Designing a minibinder against a ubiquinol-cytochrome C chaperone

An arginine stands at the border of two kinds of surface on this ubiquinol-cytochrome C chaperone from Pseudomonadota. Near it lie an aspartate and a second arginine, which offer charges and hydrogen bonds, and a nonpolar patch of isoleucine, phenylalanine and methionine. The binder is a helical protein of 63 residues. All structures and binding effects described here come from computation and have not been measured.

Target: MLKSLLKSRSDKALGAELCAAIGTQARNPVFFTAFAVPDTIDGRFDMVAIHAWLVLERLRELGMKDVSQGVVDTLFSSFDESLRDLGVGDIGIGHRMKKMADAFYGRLTAYREAKDADGLKEAVIRNVYRGDTARASEAASLAGYIAAATAALGNCDMASGVVAFGDVSSFVRRSP

Starting binder: GKEEVQQLMKILHLFTLPEEYDEKVKKFVREEMAKGKTPSEVFDGALDLIEELDKKRGAAEAQ

Structure prediction before any mutation:
Amino acid sequence: MLKSLLKSRSDKALGAELCAAIGTQARNPVFFTAFAVPDTIDGRFDMVAIHAWLVLERLRELGMKDVSQGVVDTLFSSFDESLRDLGVGDIGIGHRMKKMADAFYGRLTAYREAKDADGLKEAVIRNVYRGDTARASEAASLAGYIAAATAALGNCDMASGVVAFGDVSSFVRRSP
Amino acid sequence: GKEEVQQLMKILHLFTLPEEYDEKVKKFVREEMAKGKTPSEVFDGALDLIEELDKKRGAAEAQ
Repeated sequence: MLKSLLKSRSDKALGAELCAAIGTQARNPVFFTAFAVPDTIDGRFDMVAIHAWLVLERLRELGMKDVSQGVVDTLFSSFDESLRDLGVGDIGIGHRMKKMADAFYGRLTAYREAKDADGLKEAVIRNVYRGDTARASEAASLAGYIAAATAALGNCDMASGVVAFGDVSSFVRRSP
Repeated sequence: GKEEVQQLMKILHLFTLPEEYDEKVKKFVREEMAKGKTPSEVFDGALDLIEELDKKRGAAEAQ
């Protein structure tokens, strides 16, 4: 009975739960204060992309391809709805949604291509801090958080839809 | 319409808007749609408003 019910949970529903967790963690104000991530459209989008990448990498490790597709589909479901509802008589909105999706996937590719901790720090400086090497300390702290979040997700089976990225505040190394 | 406003706000929330922006941005979107502007025009204007709010927030927090 219970085992059967768990197998009947749709990958779409699980994807939506994981997207909610991504968004909740990405909004943590510590990223934009202590980590000095720019509190701008781009900086906030970067935090969503990092946390989506963390979840998608864990799902890939577990071989949960349909759930991974569910996360991607859910993350961009408002774009698909936009094409149906807002795109009638306005093809420009569809072009804007496509550009946002392309920017998101470009960020995922950058993090996947970072092969180790130094590569990740470099990608973070380039993408989140716009190449500002004065932010190297903050970038190292953020890369440390990302590594710890990877380990924390390693303790999640993901099938429950409950994920824990860990306490971002424990990686605040600088005092203003 | 009302559904279009809701749809645009869902898209804009993907940028994880600060909570204090929500009513200002929703009011802007609603008013601009009511003027007959296209979803593209309203989306672009909302992004400009968000950038302006970001600058005000940063200036208030600096010194």

The central arginine is target R44. It forms a salt bridge with D54 in the binder's third helix and a hydrogen bond with the backbone of F15 in the first. Binder I11, F15, F43, L47 and I50 together cover target I41, F45, I93, M97 and M100, while a loop beginning at binder T16 passes target R27. Each variant is compared with the template, the best design so far, and its changes always refer to binder positions.

I11S+F15Y+D54L is predicted to bind far worse. No reliable pose emerges, so only the old contacts can guide us. I11 lay against target M97 and M100, F15 against target I41, F45 and M100, and D54 paired with target R44. Making two nonpolar side chains more polar while removing a salt bridge plausibly harms both kinds of contact.

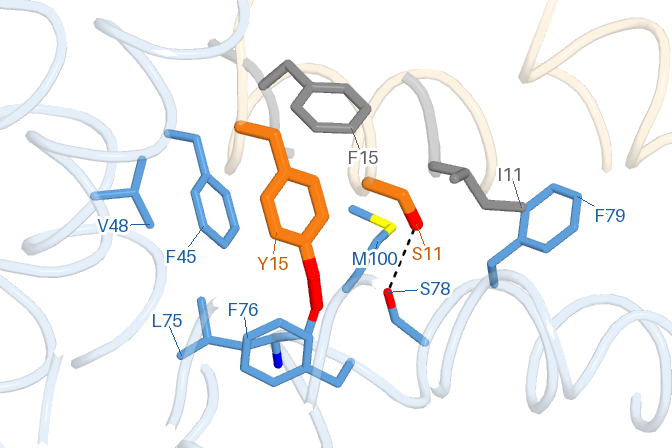
F15Y and I11S near target F45, F79 and M100, with old side chains in gray, new ones in orange and target residues in blue. The close-ups each come from a single predicted structure, whose polar contacts are dashed; some don't hold up in repeat predictions, and the text doesn't count them.

For E3K+L8R+I11G, the predicted effect is strongly negative, again without a dependable pose. Lysine might have relieved the repulsion between binder E3 and target D85. However, arginine puts a charge where L8 touched target L86, and glycine both removes the I11 side chain and tends to destabilize a helix.

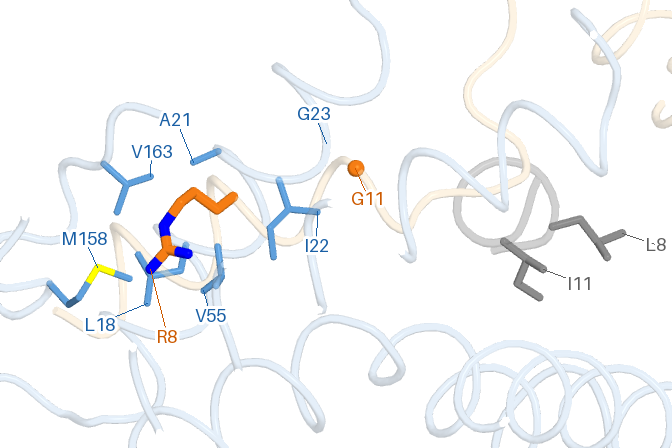
I11G and L8R, with the variant laid onto the earlier pose and target L18, I22 and V55 among the residues drawn.

With G1S+F15M, predicted binding is reduced. Position 1 makes no lasting contact in either form. M15 keeps target F45 and reaches F79, but loses I41, M100 and the backbone hydrogen bond to R44, which binder T16 now makes. In this setting, the flexible methionine seems to cover the patch less well than the ring did.

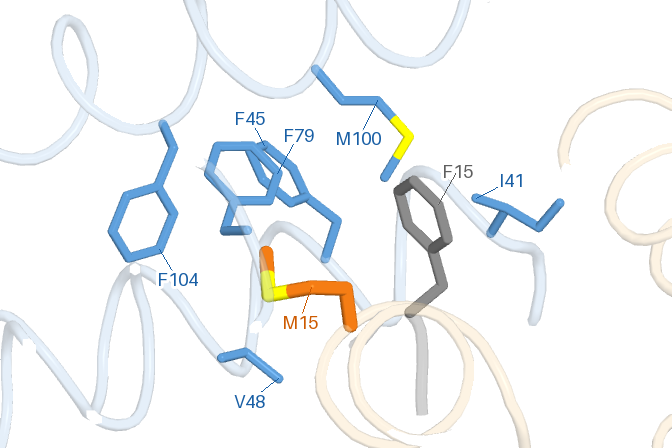
F15M among target I41, F45, F79 and M100.

E4I+L17S is predicted to bind better. Binder E4 rested on target L86, whereas I4 meets L83, a suitable partner for a nonpolar side chain. In the loop, L17 only grazed target R44, while S17 hydrogen bonds to target D39 and, through its backbone, to R27. The pose shifts, bringing binder Q7 and L8 onto target F79. Either change could account for the gain, and both enter the template.

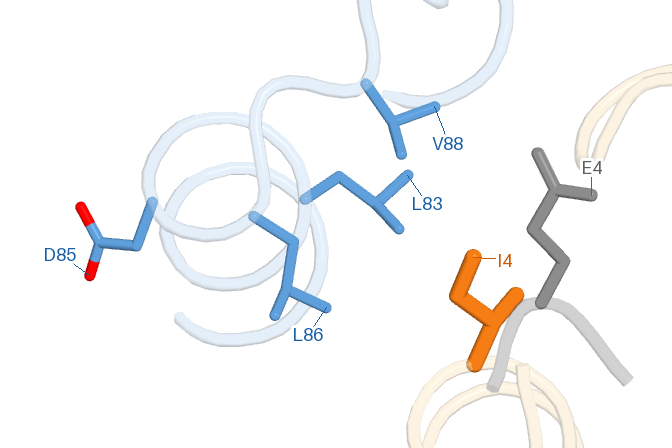
E4I beside target L83, D85 and L86.

Q7E+S17A is less likely to bind, by the model. E7 touches target L86 instead of F79 and S82. A17 rests against target R44, and both hydrogen bonds of S17 are gone, as is one between binder H13 and target R27. This suggests that the serine helps anchor the loop, although the new charge at position 7 may also cost something.

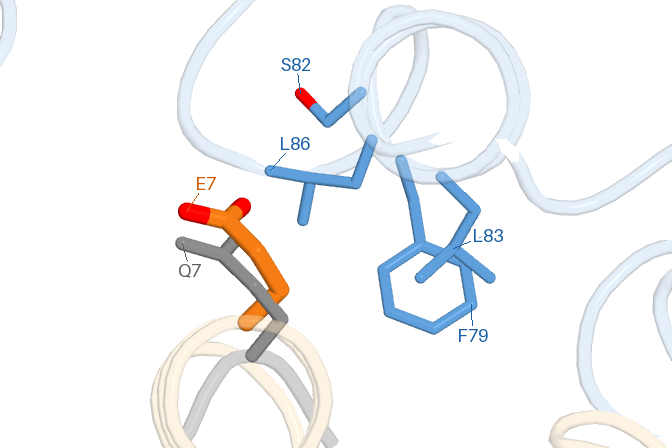
Q7E near target F79, S82 and L86.

The predicted effect of F15Q+T16F is negative. Q15 hydrogen bonds to the backbone of target L75, and F16 takes over the contacts with target I41, M100 and R44 that belonged to F15. A ring thus still reaches the patch, but the hydrogen bonds from T16 to target R27 are lost, apparently a poor exchange.

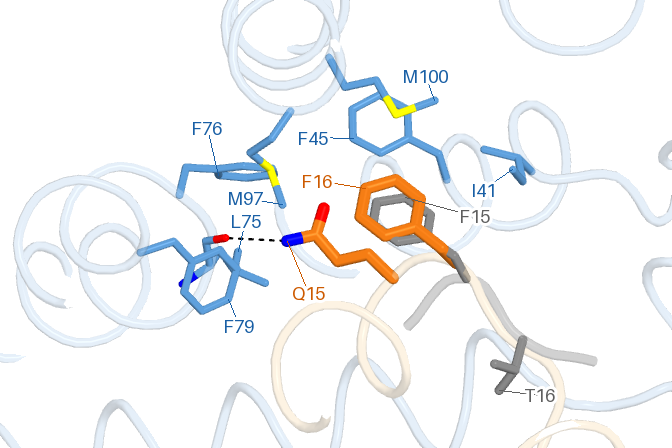
F15Q and T16F near target I41, L75 and M100, with the old binder laid onto the new pose.

E19L+D44A is predicted to bind worse. Loop residue E19 had no stable contact, and L19 reaches target P29, T33 and D39. In the third helix, alanine gives up the salt bridge from binder D44 to target R96, which binder E51 picks up as the pose moves. Binder I4 and Q7 also leave target L83 and F79. These losses may outweigh the new loop contacts.

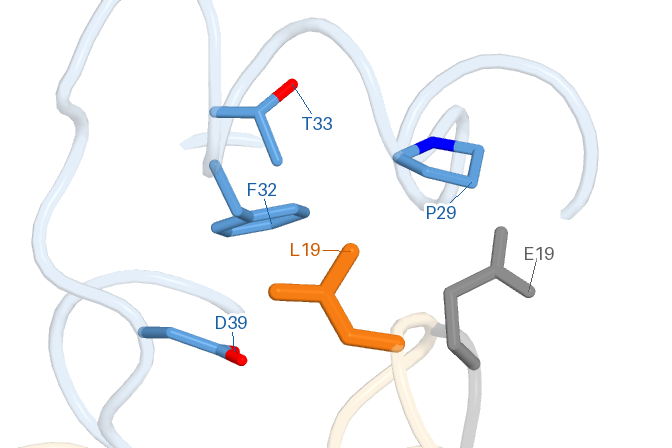
E19L beside target P29, F32, T33 and D39.

Predicted binding is greatly reduced by P18A+I50E+E51D, and the model cannot place the binder confidently. P18 had touched target F32, while I50 and E51 lay against target I41. Alanine loosens the loop, and a carboxylate at position 50 is a poor match for an isoleucine surface; either could contribute.

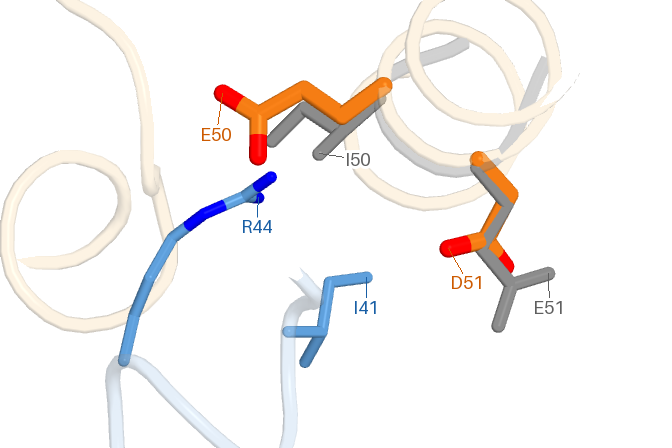
E51D and I50E near target I41 and R44, with the variant laid onto the earlier pose.

T16E+D54F is much less likely to bind, by the model, and has no trustworthy pose. The changes replace the threonine that hydrogen bonded to target R27 and the aspartate that paired with target R44. Glutamate could in principle pair with R27, but any such attraction appears insufficient here.

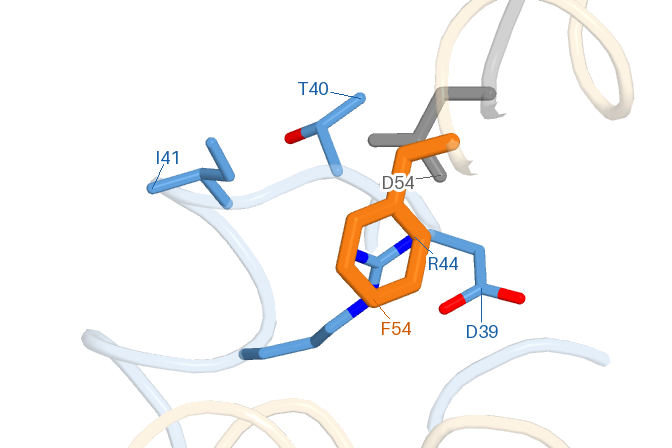
D54F near target D39, I41 and R44, with the variant laid onto the earlier pose.

P18W+D44Y also has a large negative predicted effect, with the pose left uncertain. Tryptophan is much bulkier than the proline that met target F32 and does not constrain the backbone as proline does. Tyrosine cannot reproduce the salt bridge from binder D44 to target R96. Their separate costs are unknown.

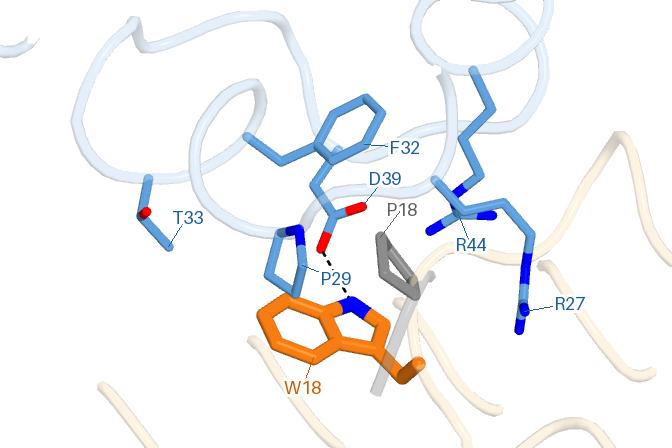
P18W near target R27, P29 and F32.

With G1S+Y21S, predicted binding is improved. Neither serine holds a contact with the target, and Y21 had only brushed target R44. The one addition is a hydrogen bond from binder R57 to the backbone of target D39, so the contacts explain little of the result. Both serines are carried forward in the template.

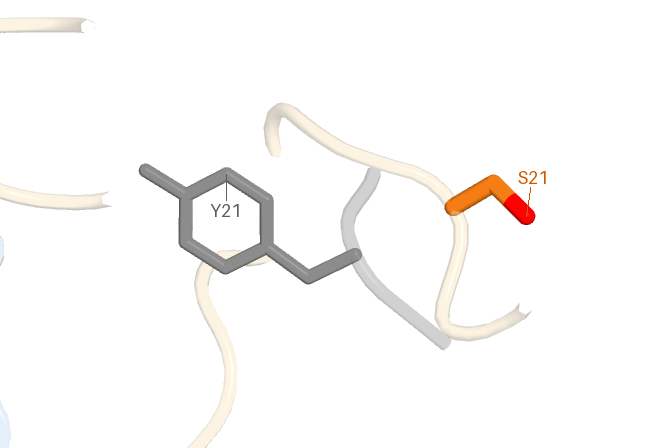
Y21S, with the old binder laid onto the new pose and no target residue near enough to draw.

L14K+T38N is predicted to bind much worse. L14, in the first helix, sat loosely near target R27, R44, V48 and L75. K14 lies against L75, bringing a positive charge to a pocket bordered by nonpolar residues and arginines, which is probably unfavorable. N38 loses threonine's faint contact with target D90, and binder P39 slips off D90 and I93.

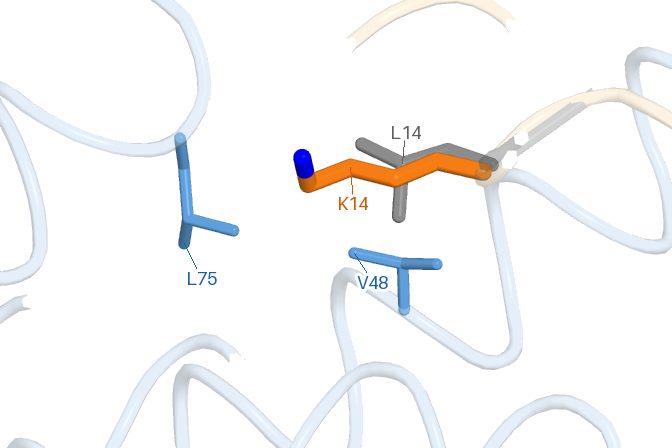
L14K beside target V48 and L75.

L14F+E19D leaves predicted binding essentially unchanged. F14 makes fuller contact with target V48 and L75 than leucine did, while the shorter D19 just reaches target D39. The pocket appears to accept a ring, but the added contact brings no net gain, and the template stays as it is.

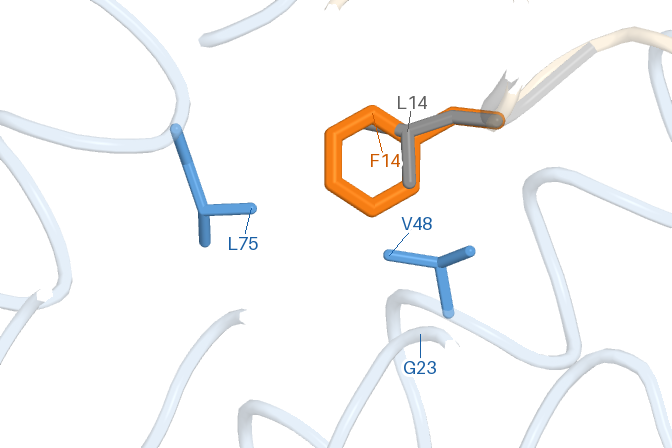
L14F near target G23, V48 and L75.

For P18A+S40T+F43Q, predicted binding falls sharply, and no convincing pose remains. P18 had lain against target R27, P29 and F32. At the start of the third helix, S40 hydrogen bonded to target D90 and sat against G92, where threonine's extra methyl may not fit. Glutamine removes the F43 ring from target R96 and M97. Any of the three could matter.

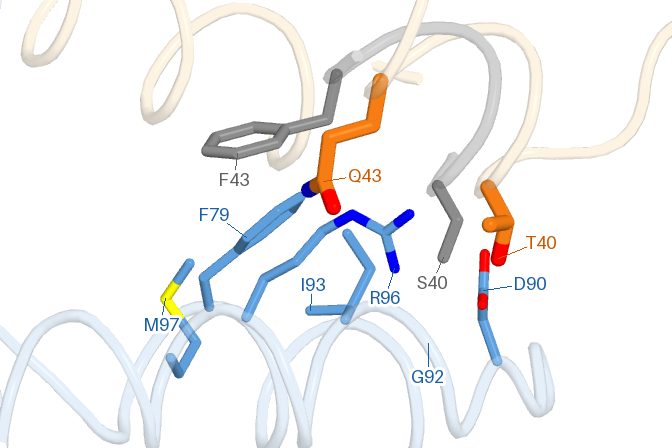
F43Q and S40T near target D90, R96 and M97, with the variant laid onto the earlier pose.

S17Q+L47V is far less likely to bind, by the model. The longer Q17 fails to keep serine's hydrogen bond to target D39, and the shorter V47 scarcely reaches target I41. Hydrogen bonds from binder T16 to target R44 and from binder R57 to target D39 also disappear. Conservative substitutions can be costly, it seems, where side-chain length sets the fit.

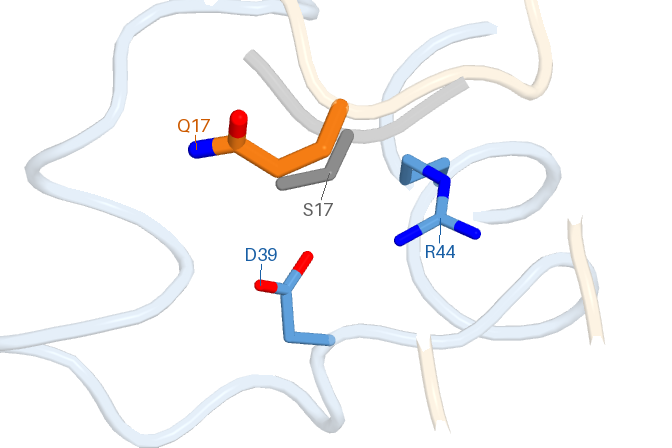
S17Q beside target D39 and R44.

The predicted effect of L8K+L14M is strongly negative. M14 fits against target G23, V48 and L75, but K8 abandons target F79 and only skims S78. Binder I4 and Q7 lose their contacts with target L83 and F79 too. New salt bridges from binder D48 and E51 to target R96 do not rescue the variant, perhaps because the first helix has lost its nonpolar footing.

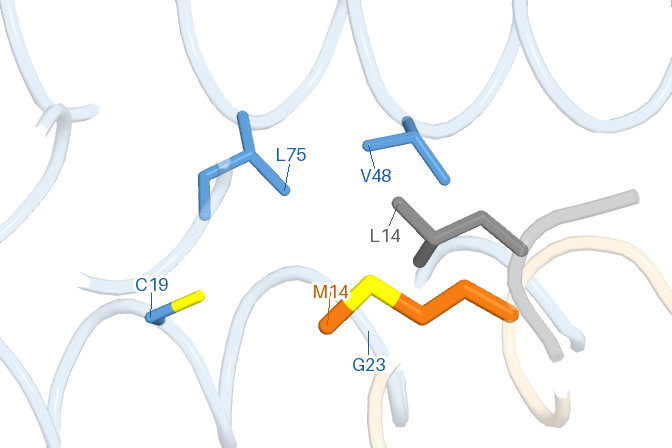
L14M among target C19, G23, V48 and L75.

F15M+E19F+G58K is predicted to bind better. F19 spreads over target P29, F32, T33 and D39, a surface that E19 hardly reached and whose proline and phenylalanine suit a ring. K58, in the third helix, adds a hydrogen bond to the backbone of target D39. M15 loses target F45 but this time keeps I41, M100 and the backbone bond to R44. Since F15M earlier appeared in a variant with reduced predicted binding, it may be tolerated here rather than helpful. All three changes join the template.

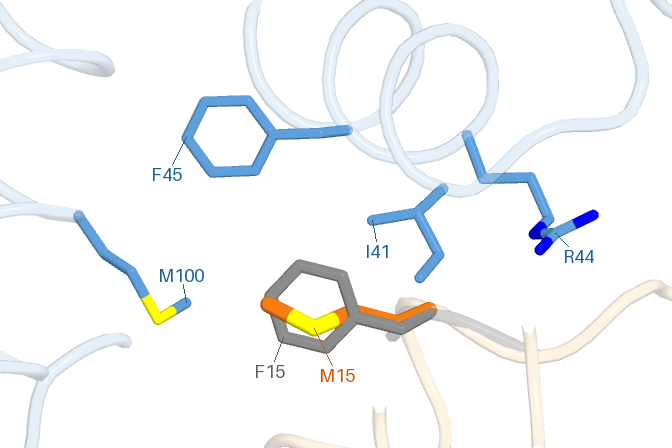
F15M near target I41, R44, F45 and M100.

This template, G1S+E4I+F15M+L17S+E19F+Y21S+G58K relative to the start, is the best design overall. It is predicted to bind far better than the starting binder, and its interface is modelled with confidence.

Final binder: SKEIVQQLMKILHLMTSPFESDEKVKKFVREEMAKGKTPSEVFDGALDLIEELDKKRKAAEAQ

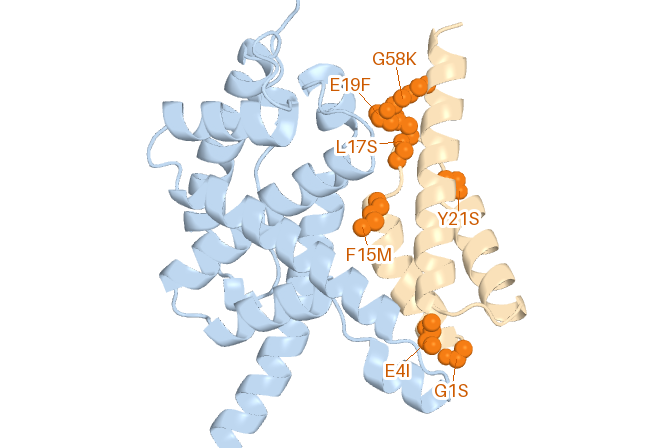
The final complex, with the target in pale blue, the binder in pale orange and side chains that differ from the start as orange spheres.

Every variant combined changes, so preferences at individual positions remain inferences. The predictions favor nonpolar side chains at binder positions 4 and 8 against target L86 and F79, at 11, 15 and 43 around target M100, and at 47 and 50 against target I41. Position 14, facing target V48, appears to accept leucine or phenylalanine. In the loop, they favor proline at 18 and an aromatic ring at 19 beside target F32.

Around these contacts, the predictions favor short polar side chains: binder T16 for target R27, S17 for target D39, S40 for target D90, and aspartates at 44 and 54 for target R96 and R44. Basic residues at binder positions 57 and 58 complement target D39. They argue against charges at 8, 14 and 50, against shrinking I11 or L47, and against giving up the loop's hydrogen bonds or either aspartate salt bridge.